Nanobody edits against a Pseudoalteromonas AIG2-like protein

The binder covers a surface of helix, strand and loop where nonpolar side chains lie among charged ones. The target is a gamma-glutamylcyclotransferase AIG2-like domain-containing protein from Pseudoalteromonas.

Target sequence: MTVYFNLAYGSNMSSNRLLARLPKAKRIGVAMVEGYKLAYHKKGFDDSGKCDAYYTGDKNDILLGVLYQITAEEKAILDQIEGPRYSICNLTVKHESGEHFDAYCYVANTLDHSLLPYDWYLQHVIAGAKEAQLPEHYVTKICQQVTQVDPDSERSQREFLIHKK

Starting nanobody (VHH) sequence: QVQLVESGGGMVQPGGSLRLSCAASGFTFSDYSMSWVRRAPGKGPEWVSDIGKGGGFIYYADSVKGRFTISRDNAKNTLYLQMNSLKPEDTALYYCVKVEYINQIVKESWGQGTQVTVSS

Backbone model:
Amino acid sequence: MTVYFNLAYGSNMSSNRLLARLPKAKRIGVAMVEGYKLAYHKKGFDDSGKCDAYYTGDKNDILLGVLYQITAEEKAILDQIEGPRYSICNLTVKHESGEHFDAYCYVANTLDHSLLPYDWYLQHVIAGAKEAQLPEHYVTKICQQVTQVDPDSERSQREFLIHKK
Amino acid sequence: QVQLVESGGGMVQPGGSLRLSCAASGFTFSDYSMSWVRRAPGKGPEWVSDIGKGGGFIYYADSVKGRFTISRDNAKNTLYLQMNSLKPEDTALYYCVKVEYINQIVKESWGQGTQVTVSS
Repeated sequence: MTVYFNLAYGSNMSSNRLLARLPKAKRIGVAMVEGYKLAYHKKGFDDSGKCDAYYTGDKNDILLGVLYQITAEEKAILDQIEGPRYSICNLTVKHESGEHFDAYCYVANTLDHSLLPYDWYLQHVIAGAKEAQLPEHYVTKICQQVTQVDPDSERSQREFLIHKK
Repeated sequence: QVQLVESGGGMVQPGGSLRLSCAASGFTFSDYSMSWVRRAPGKGPEWVSDIGKGGGFIYYADSVKGRFTISRDNAKNTLYLQMNSLKPEDTALYYCVKVEYINQIVKESWGQGTQVTVSS
């Protein structure tokens, strides 16, 4: 059976979100890639910024995420969910064990640098980063991202409730 | 209980080197990322470096890149910071810090710190 390794670096870092969509996905652990950094300049269909794995080429830039093993059927589902404004990027990632994996992630193909993420969207990224126990400095940088309020207040309320305990 | 004990500080001339150690106990050291944080006289905390639980995922503040090297020995429950090419602005109390997130709530455990003084 063909399997894929997906590096989830944005809102899908949270296992609650990913497993709700892909219940057979297997969490492999935290992984990193050099030369990339987390950005929020992908143009979403809801007029907000979404996460991007932004290639800088600078060895000091590091993107962290959670590596998931998924089936070909699950990848097809995730491709449809992520939509046409993301493209596939194949890359080698370093797992927290030291092992390297040939993985893929979704990278923005439609950008708008003037857009900010919605506050509830950033909360999904923050929650996933904390769940994964990413280093404090990395989580703090995510928390410092400037956001905008979603004009659809019902969507905003619904999305924030996902993280209530 | 979580205990973090730093050592290896001292006085050194500019351009010199020091190696800090942090002995950890009271938790499974190899399950957690660790940090070095410093406080210069009269200043707030400044993050220095992070290291992931397996010894990878290493990050440095811009002010120390290329001069400092973080490492860990999980068999000895010890975190290290090799400091080379020391400058007067590196003078600070250096802390070993464990940060974790429990139900989205941050929990920090700090050692008592070890003093590093860089002066002519």

All structures and binding effects here come from computation, not measurement. Residues are numbered sequentially along each chain, not by an antibody scheme. Each round edits the nanobody's binding loops (CDRs) in the reference, meaning the best design so far. Residues are the binder's unless marked as the target's.

Round 1. Problem: Characterise the effect on binding of serine 33 to glycine with glutamate 100 to histidine. Solution: Unfavourable; predicted binding suffers. CDR1 loses a hydroxyl and CDR3 a negative charge, but neither the start nor the variant is placed reliably on the target, so contacts cannot say why.

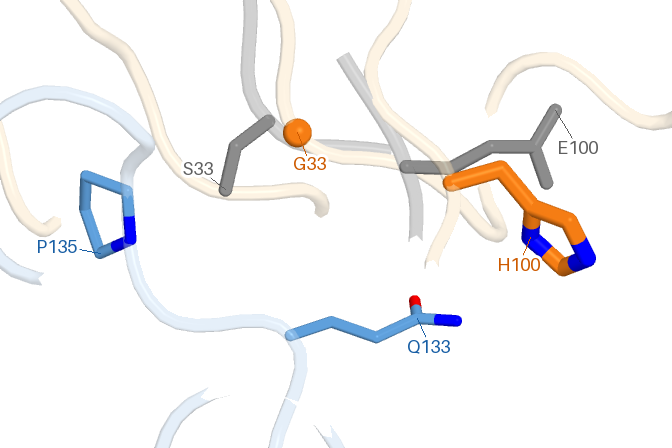
Serine 33 to glycine and glutamate 100 to histidine, old side chains gray and new orange, with target Gln133 and Pro135 in blue. These views use one predicted model apiece and draw its polar contacts as dashes; the discussion ignores those that don't recur across predictions.

Round 2. Problem: Is tyrosine 59 to aspartate with tyrosine 101 to leucine worth synthesizing for tighter binding? Solution: No, it is predicted to bind worse. CDR2 and CDR3 each lose an aromatic ring, possibly useful packing surface, though the binding geometry is uncertain.

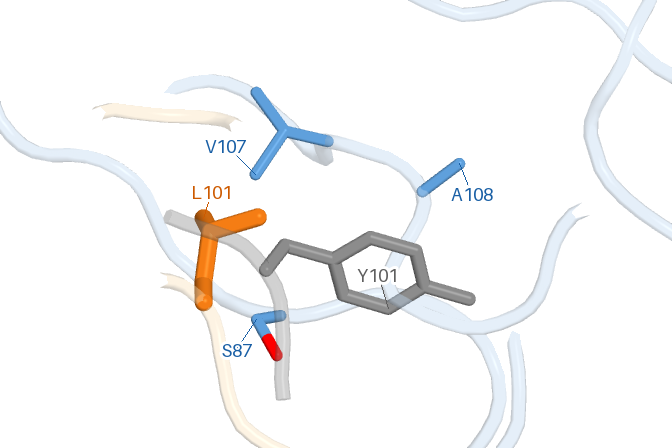
Tyrosine 101 to leucine, the old binder laid onto the new pose, with target Ser87, Val107 and Ala108.

Round 3. Problem: Make a call on glutamate 100 to glycine: keep, cut or indifferent? Solution: Cut; computed binding worsens. Glycine removes a charge and may loosen CDR3, but there is no dependable structure to check this against.

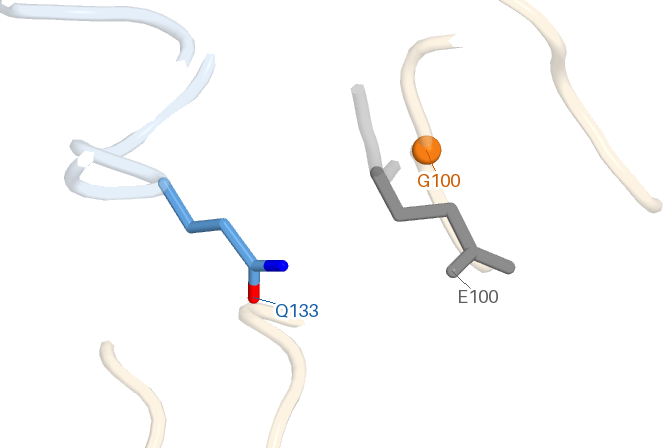
Glutamate 100 to glycine, with target Gln133.

Round 4. Problem: Tighter or looser binding after asparagine 103 to histidine and glutamine 104 to alanine? Solution: Looser, by prediction. Two neighbouring CDR3 amides give way to a ring and a methyl group, in a complex too uncertain to interpret.

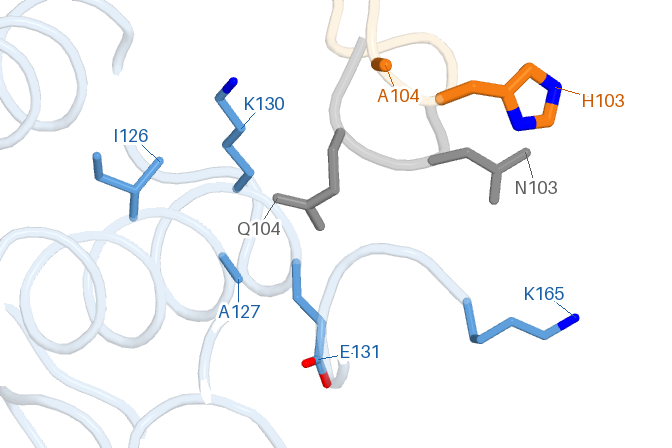
Asparagine 103 to histidine and glutamine 104 to alanine, with target Ala127, Lys130 and Glu131.

Round 5. Problem: Does isoleucine 58 to tryptophan with glutamine 104 to methionine bind worse than the reference? Solution: Yes, it is expected to. CDR2 gains bulk and CDR3 loses a polar group, but the binder's placement remains unresolved. The start is still the reference.

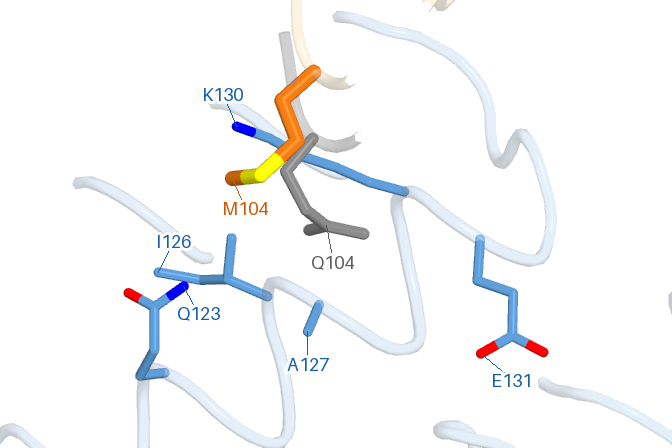
Glutamine 104 to methionine, with target Ile126, Ala127 and Lys130.

Round 6. Problem: Characterise the effect of glycine 56 to valine. Solution: Strongly favourable; predicted binding improves greatly, and this becomes the reference. The binder now has a well-defined placement, with Val56 in CDR2 resting against target Lys94 and Gly98. Valine plausibly supplies nonpolar surface for the lysine's hydrocarbon stem, and may also stiffen the loop.

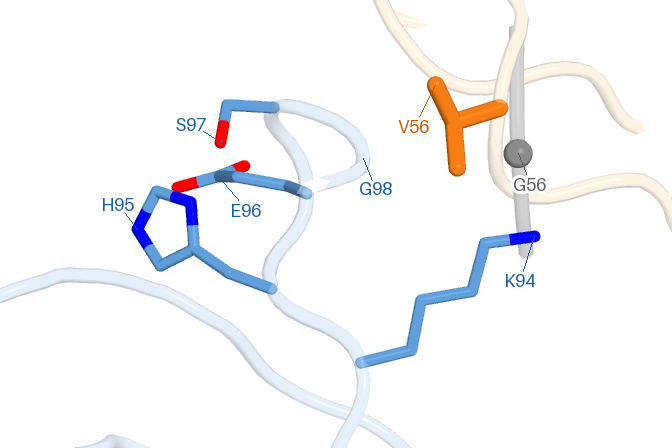
Glycine 56 to valine, with target Lys94 through Gly98.

Round 7. Problem: Is lysine 53 to asparagine with tyrosine 101 to tryptophan worth making? Solution: No, predicted binding is far worse. In CDR2, Lys53 grazes target Glu96, whereas Asn53 has no lasting contact. Trp101 keeps the tyrosine's packing against target Lys130 and Val139, but its backbone hydrogen bond to target Gln133 gives way to packing. Despite gains elsewhere, Val56, Phe57 and Tyr59 all lose contacts, suggesting that CDR2 shifts.

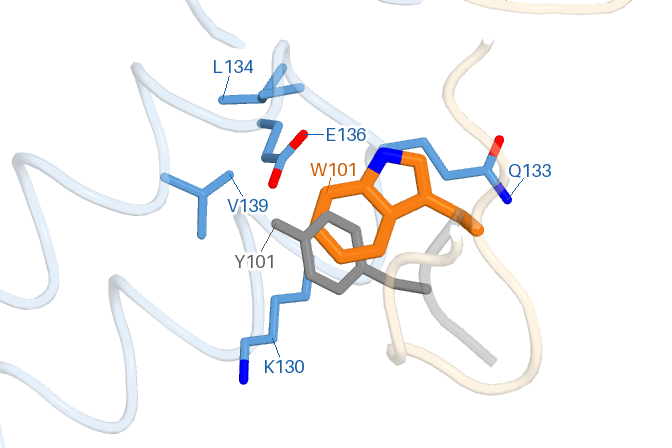
Tyrosine 101 to tryptophan, with target Lys130, Gln133 and Val139.

Round 8. Problem: Keep, cut or indifferent: aspartate 50 to leucine with lysine 53 to aspartate? Solution: Cut; computed binding worsens sharply, and the placement becomes unreliable. Asp50 in CDR2 lies against target Pro135 and hydrogen-bonds to target His137, which leucine's side chain cannot do. Asp53 could also repel target Glu96. Either edit may be responsible.

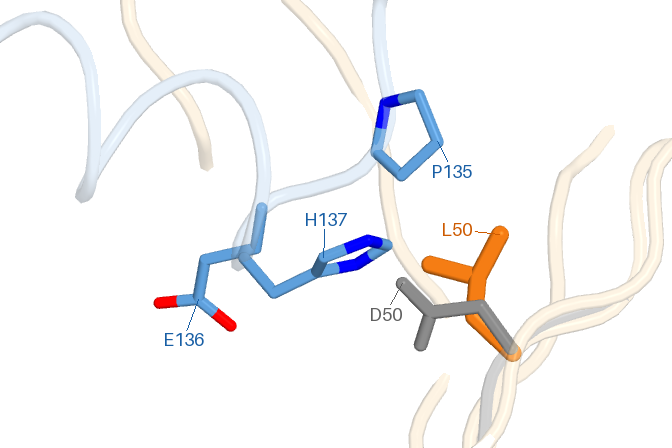
Aspartate 50 to leucine, the variant laid onto the earlier design's pose, with target Pro135, Glu136 and His137.

Round 9. Problem: Tighter or looser after phenylalanine 57 to tryptophan and tyrosine 101 to tryptophan? Solution: Looser, as modelled. Position 57 trades target Ala31, Lys94 and His95 for target Leu64 and Pro135, while Trp101 adds contacts, including a hydrogen bond to the backbone of target Leu134. However, Asp50 loses its hydrogen bond to target His137, and Tyr59 its packing there. The larger rings may disturb their neighbours.

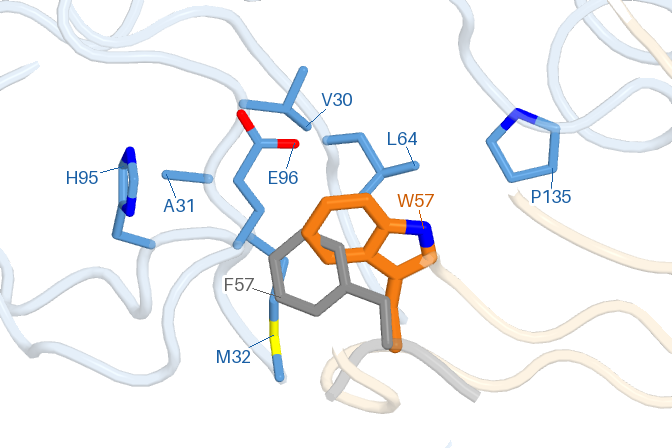
Phenylalanine 57 to tryptophan, with target Met32, Leu64, Glu96 and Pro135.

Round 10. Problem: Is tyrosine 59 to leucine with tyrosine 101 to serine worse at binding than the reference? Solution: Yes, far worse in prediction, with no settled placement. Tyr59 covers target Ile62, Leu64, Pro135 and His137, and Tyr101 covers target Lys130 and Val139. Smaller side chains probably leave these patches poorly filled.

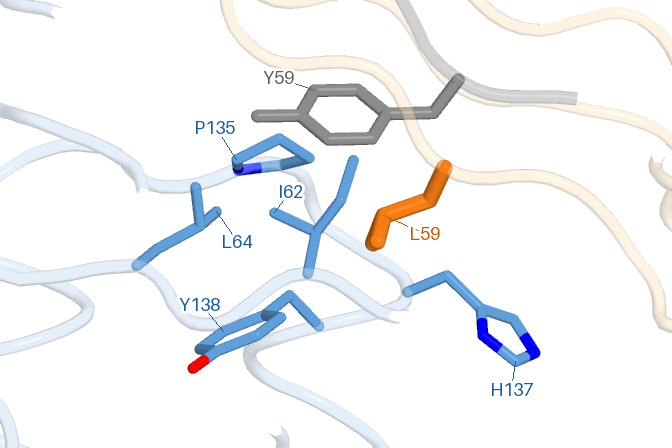
Tyrosine 59 to leucine, with target Ile62, Leu64, Pro135 and His137.

Round 11. Problem: Characterise the effect of valine 99 to tyrosine with tyrosine 101 to phenylalanine. Solution: Very unfavourable; predicted binding suffers badly, and no trustworthy complex emerges. Val99 in CDR3 sits against target Glu136, where tyrosine may be too large. The loss of the Tyr101 hydroxyl could also matter.

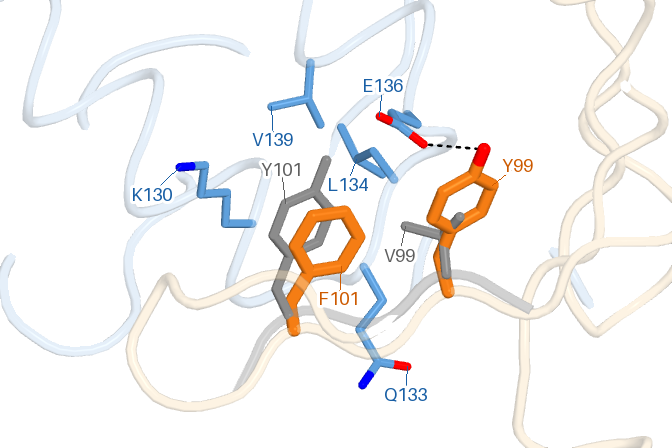
Valine 99 to tyrosine and tyrosine 101 to phenylalanine, with target Lys130, Glu136 and Val139.

Round 12. Problem: Is glycine 54 to methionine with valine 106 to lysine worth synthesizing? Solution: Yes, likely; predicted binding improves, and both edits enter the reference. Neither old residue engages the target consistently. Now Met54 in CDR2 lies against target Glu96 and Ser97, and Lys106 in CDR3 forms a salt bridge with target Glu136. Together these apparently outweigh the loss of a hydrogen bond from Gln104 to the backbone of target Ala127.

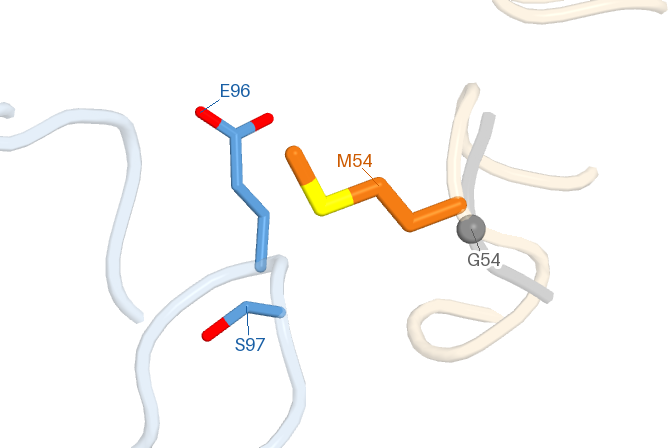
Glycine 54 to methionine, with target Glu96 and Ser97.

Round 13. Problem: Make a call on lysine 53 to isoleucine with phenylalanine 57 to isoleucine: keep, cut or indifferent? Solution: Cut; modelled binding worsens. Position 53 still only brushes target Glu96, now without a complementary charge. Ile57 gains target Leu64 but gives up target Val30, Ala31, Lys94 and His95, perhaps because it lacks the ring's breadth.

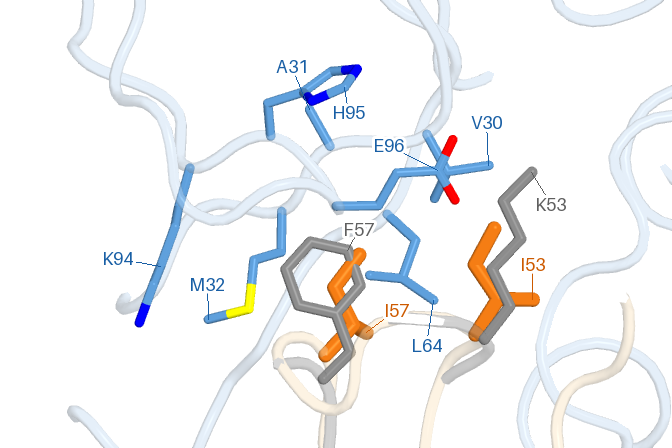
Lysine 53 to isoleucine and phenylalanine 57 to isoleucine, with target Met32, Leu64 and Glu96.

Round 14. Problem: Tighter or looser after glutamine 104 to leucine? Solution: Neither, really; predicted binding is about level, so the reference keeps glutamine. Both residues touch target Ala127 and hydrogen-bond to target Lys130 through their own backbone, which may explain the tolerance. Leucine's added packing against that lysine brings no evident benefit.

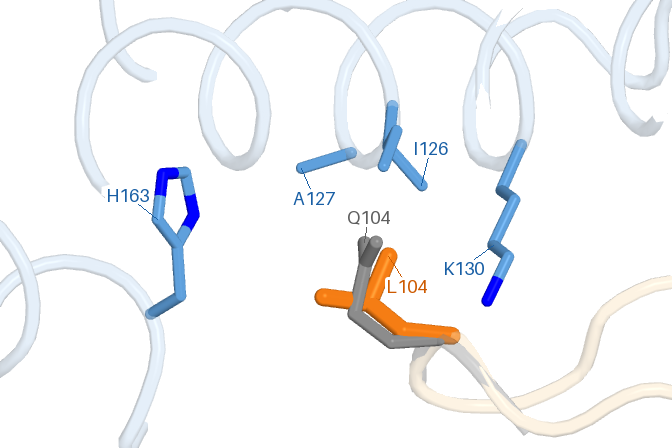
Glutamine 104 to leucine, with target Ile126, Ala127 and Lys130.

Round 15. Problem: Does valine 56 to leucine with glutamate 100 to methionine bind worse than the reference? Solution: Yes, computed binding is much worse. Val56 fits against target Lys94, Glu96 and Gly98, which Leu56 merely skims, and nearby Asp50, Met54 and Phe57 lose contacts too. Position 100 hardly reaches target Gln133 either way. Leucine's shape is a plausible cause, but the lost charge may contribute.

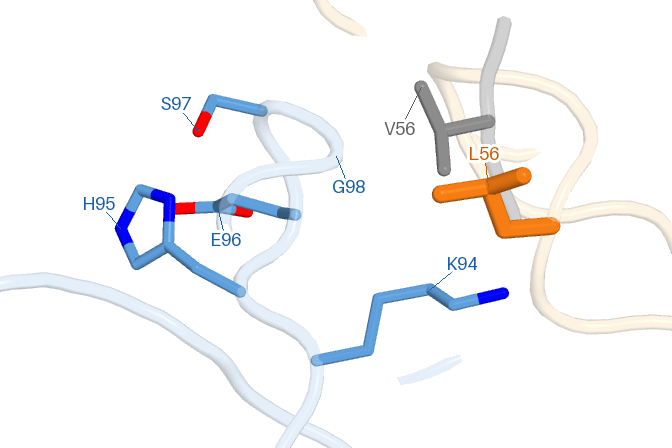
Valine 56 to leucine, with target Lys94 through Gly98.

Round 16. Problem: Characterise the effect of serine 33 to asparagine with phenylalanine 57 to tyrosine. Solution: Favourable; predicted binding improves, and both edits are kept. Ser33 scarcely meets target Gln133, whereas the longer Asn33 hydrogen-bonds to its backbone. The ring at 57 keeps target Met32 but leaves its other partners for the nonpolar patch of target Ile62, Leu64 and Pro135. Lys53 gains a salt bridge with target Glu96, Gln104 regains its bond to target Ala127, and Asp50 switches to the backbone of target His137. Val56 and Tyr59 lose some packing. Neither edit can be credited alone.

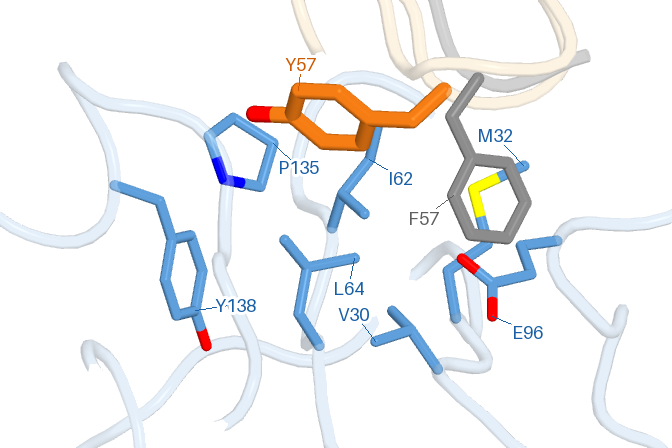
Phenylalanine 57 to tyrosine, with target Met32, Ile62, Leu64 and Pro135.

The best design overall is that of round 16, carrying Asn33, Met54, Val56, Tyr57 and Lys106. It is predicted to bind far better than the start, through a confidently modelled interface.

Final sequence: QVQLVESGGGMVQPGGSLRLSCAASGFTFSDYNMSWVRRAPGKGPEWVSDIGKMGVYIYYADSVKGRFTISRDNAKNTLYLQMNSLKPEDTALYYCVKVEYINQIKKESWGQGTQVTVSS

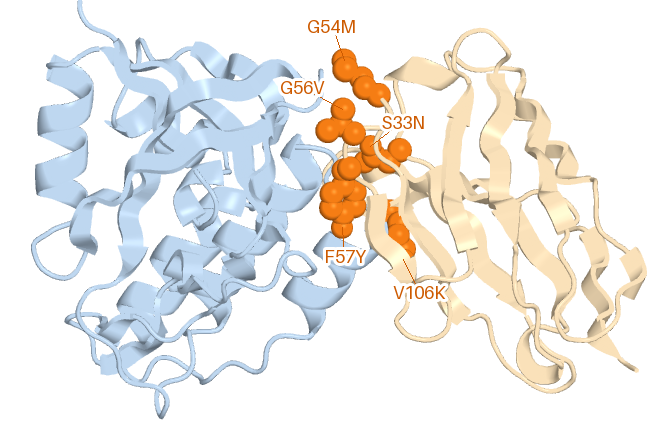
The whole final complex, target pale blue and binder pale orange, with side chains that differ from the start as orange spheres.

What does this target want from a binder? In CDR2, the predictions favour a compact, branched valine at 56 against target Lys94 and Glu96, the only gain traced to a single edit. They also favour tyrosines at 57 and 59 over the nonpolar patch around target Ile62, and methionine at 54 along the target's loop. In CDR3, Val99 and Tyr101 pack against the target's stretch from Lys130 to Val139. Polar partners complete the interface: Lys53 and Lys106 pair with target Glu96 and Glu136, while Asn33 and Asp50 bond to the target's backbone. Position 104 accepts glutamine or leucine.

The predictions disfavour glycine at 56 or 100. They also disfavour variants with leucine at 50 or 56, tryptophan or isoleucine at 57, tyrosine at 99, or any tested replacement of Lys53, Tyr59 or Tyr101, though those edits all come in pairs, so their individual costs remain uncertain.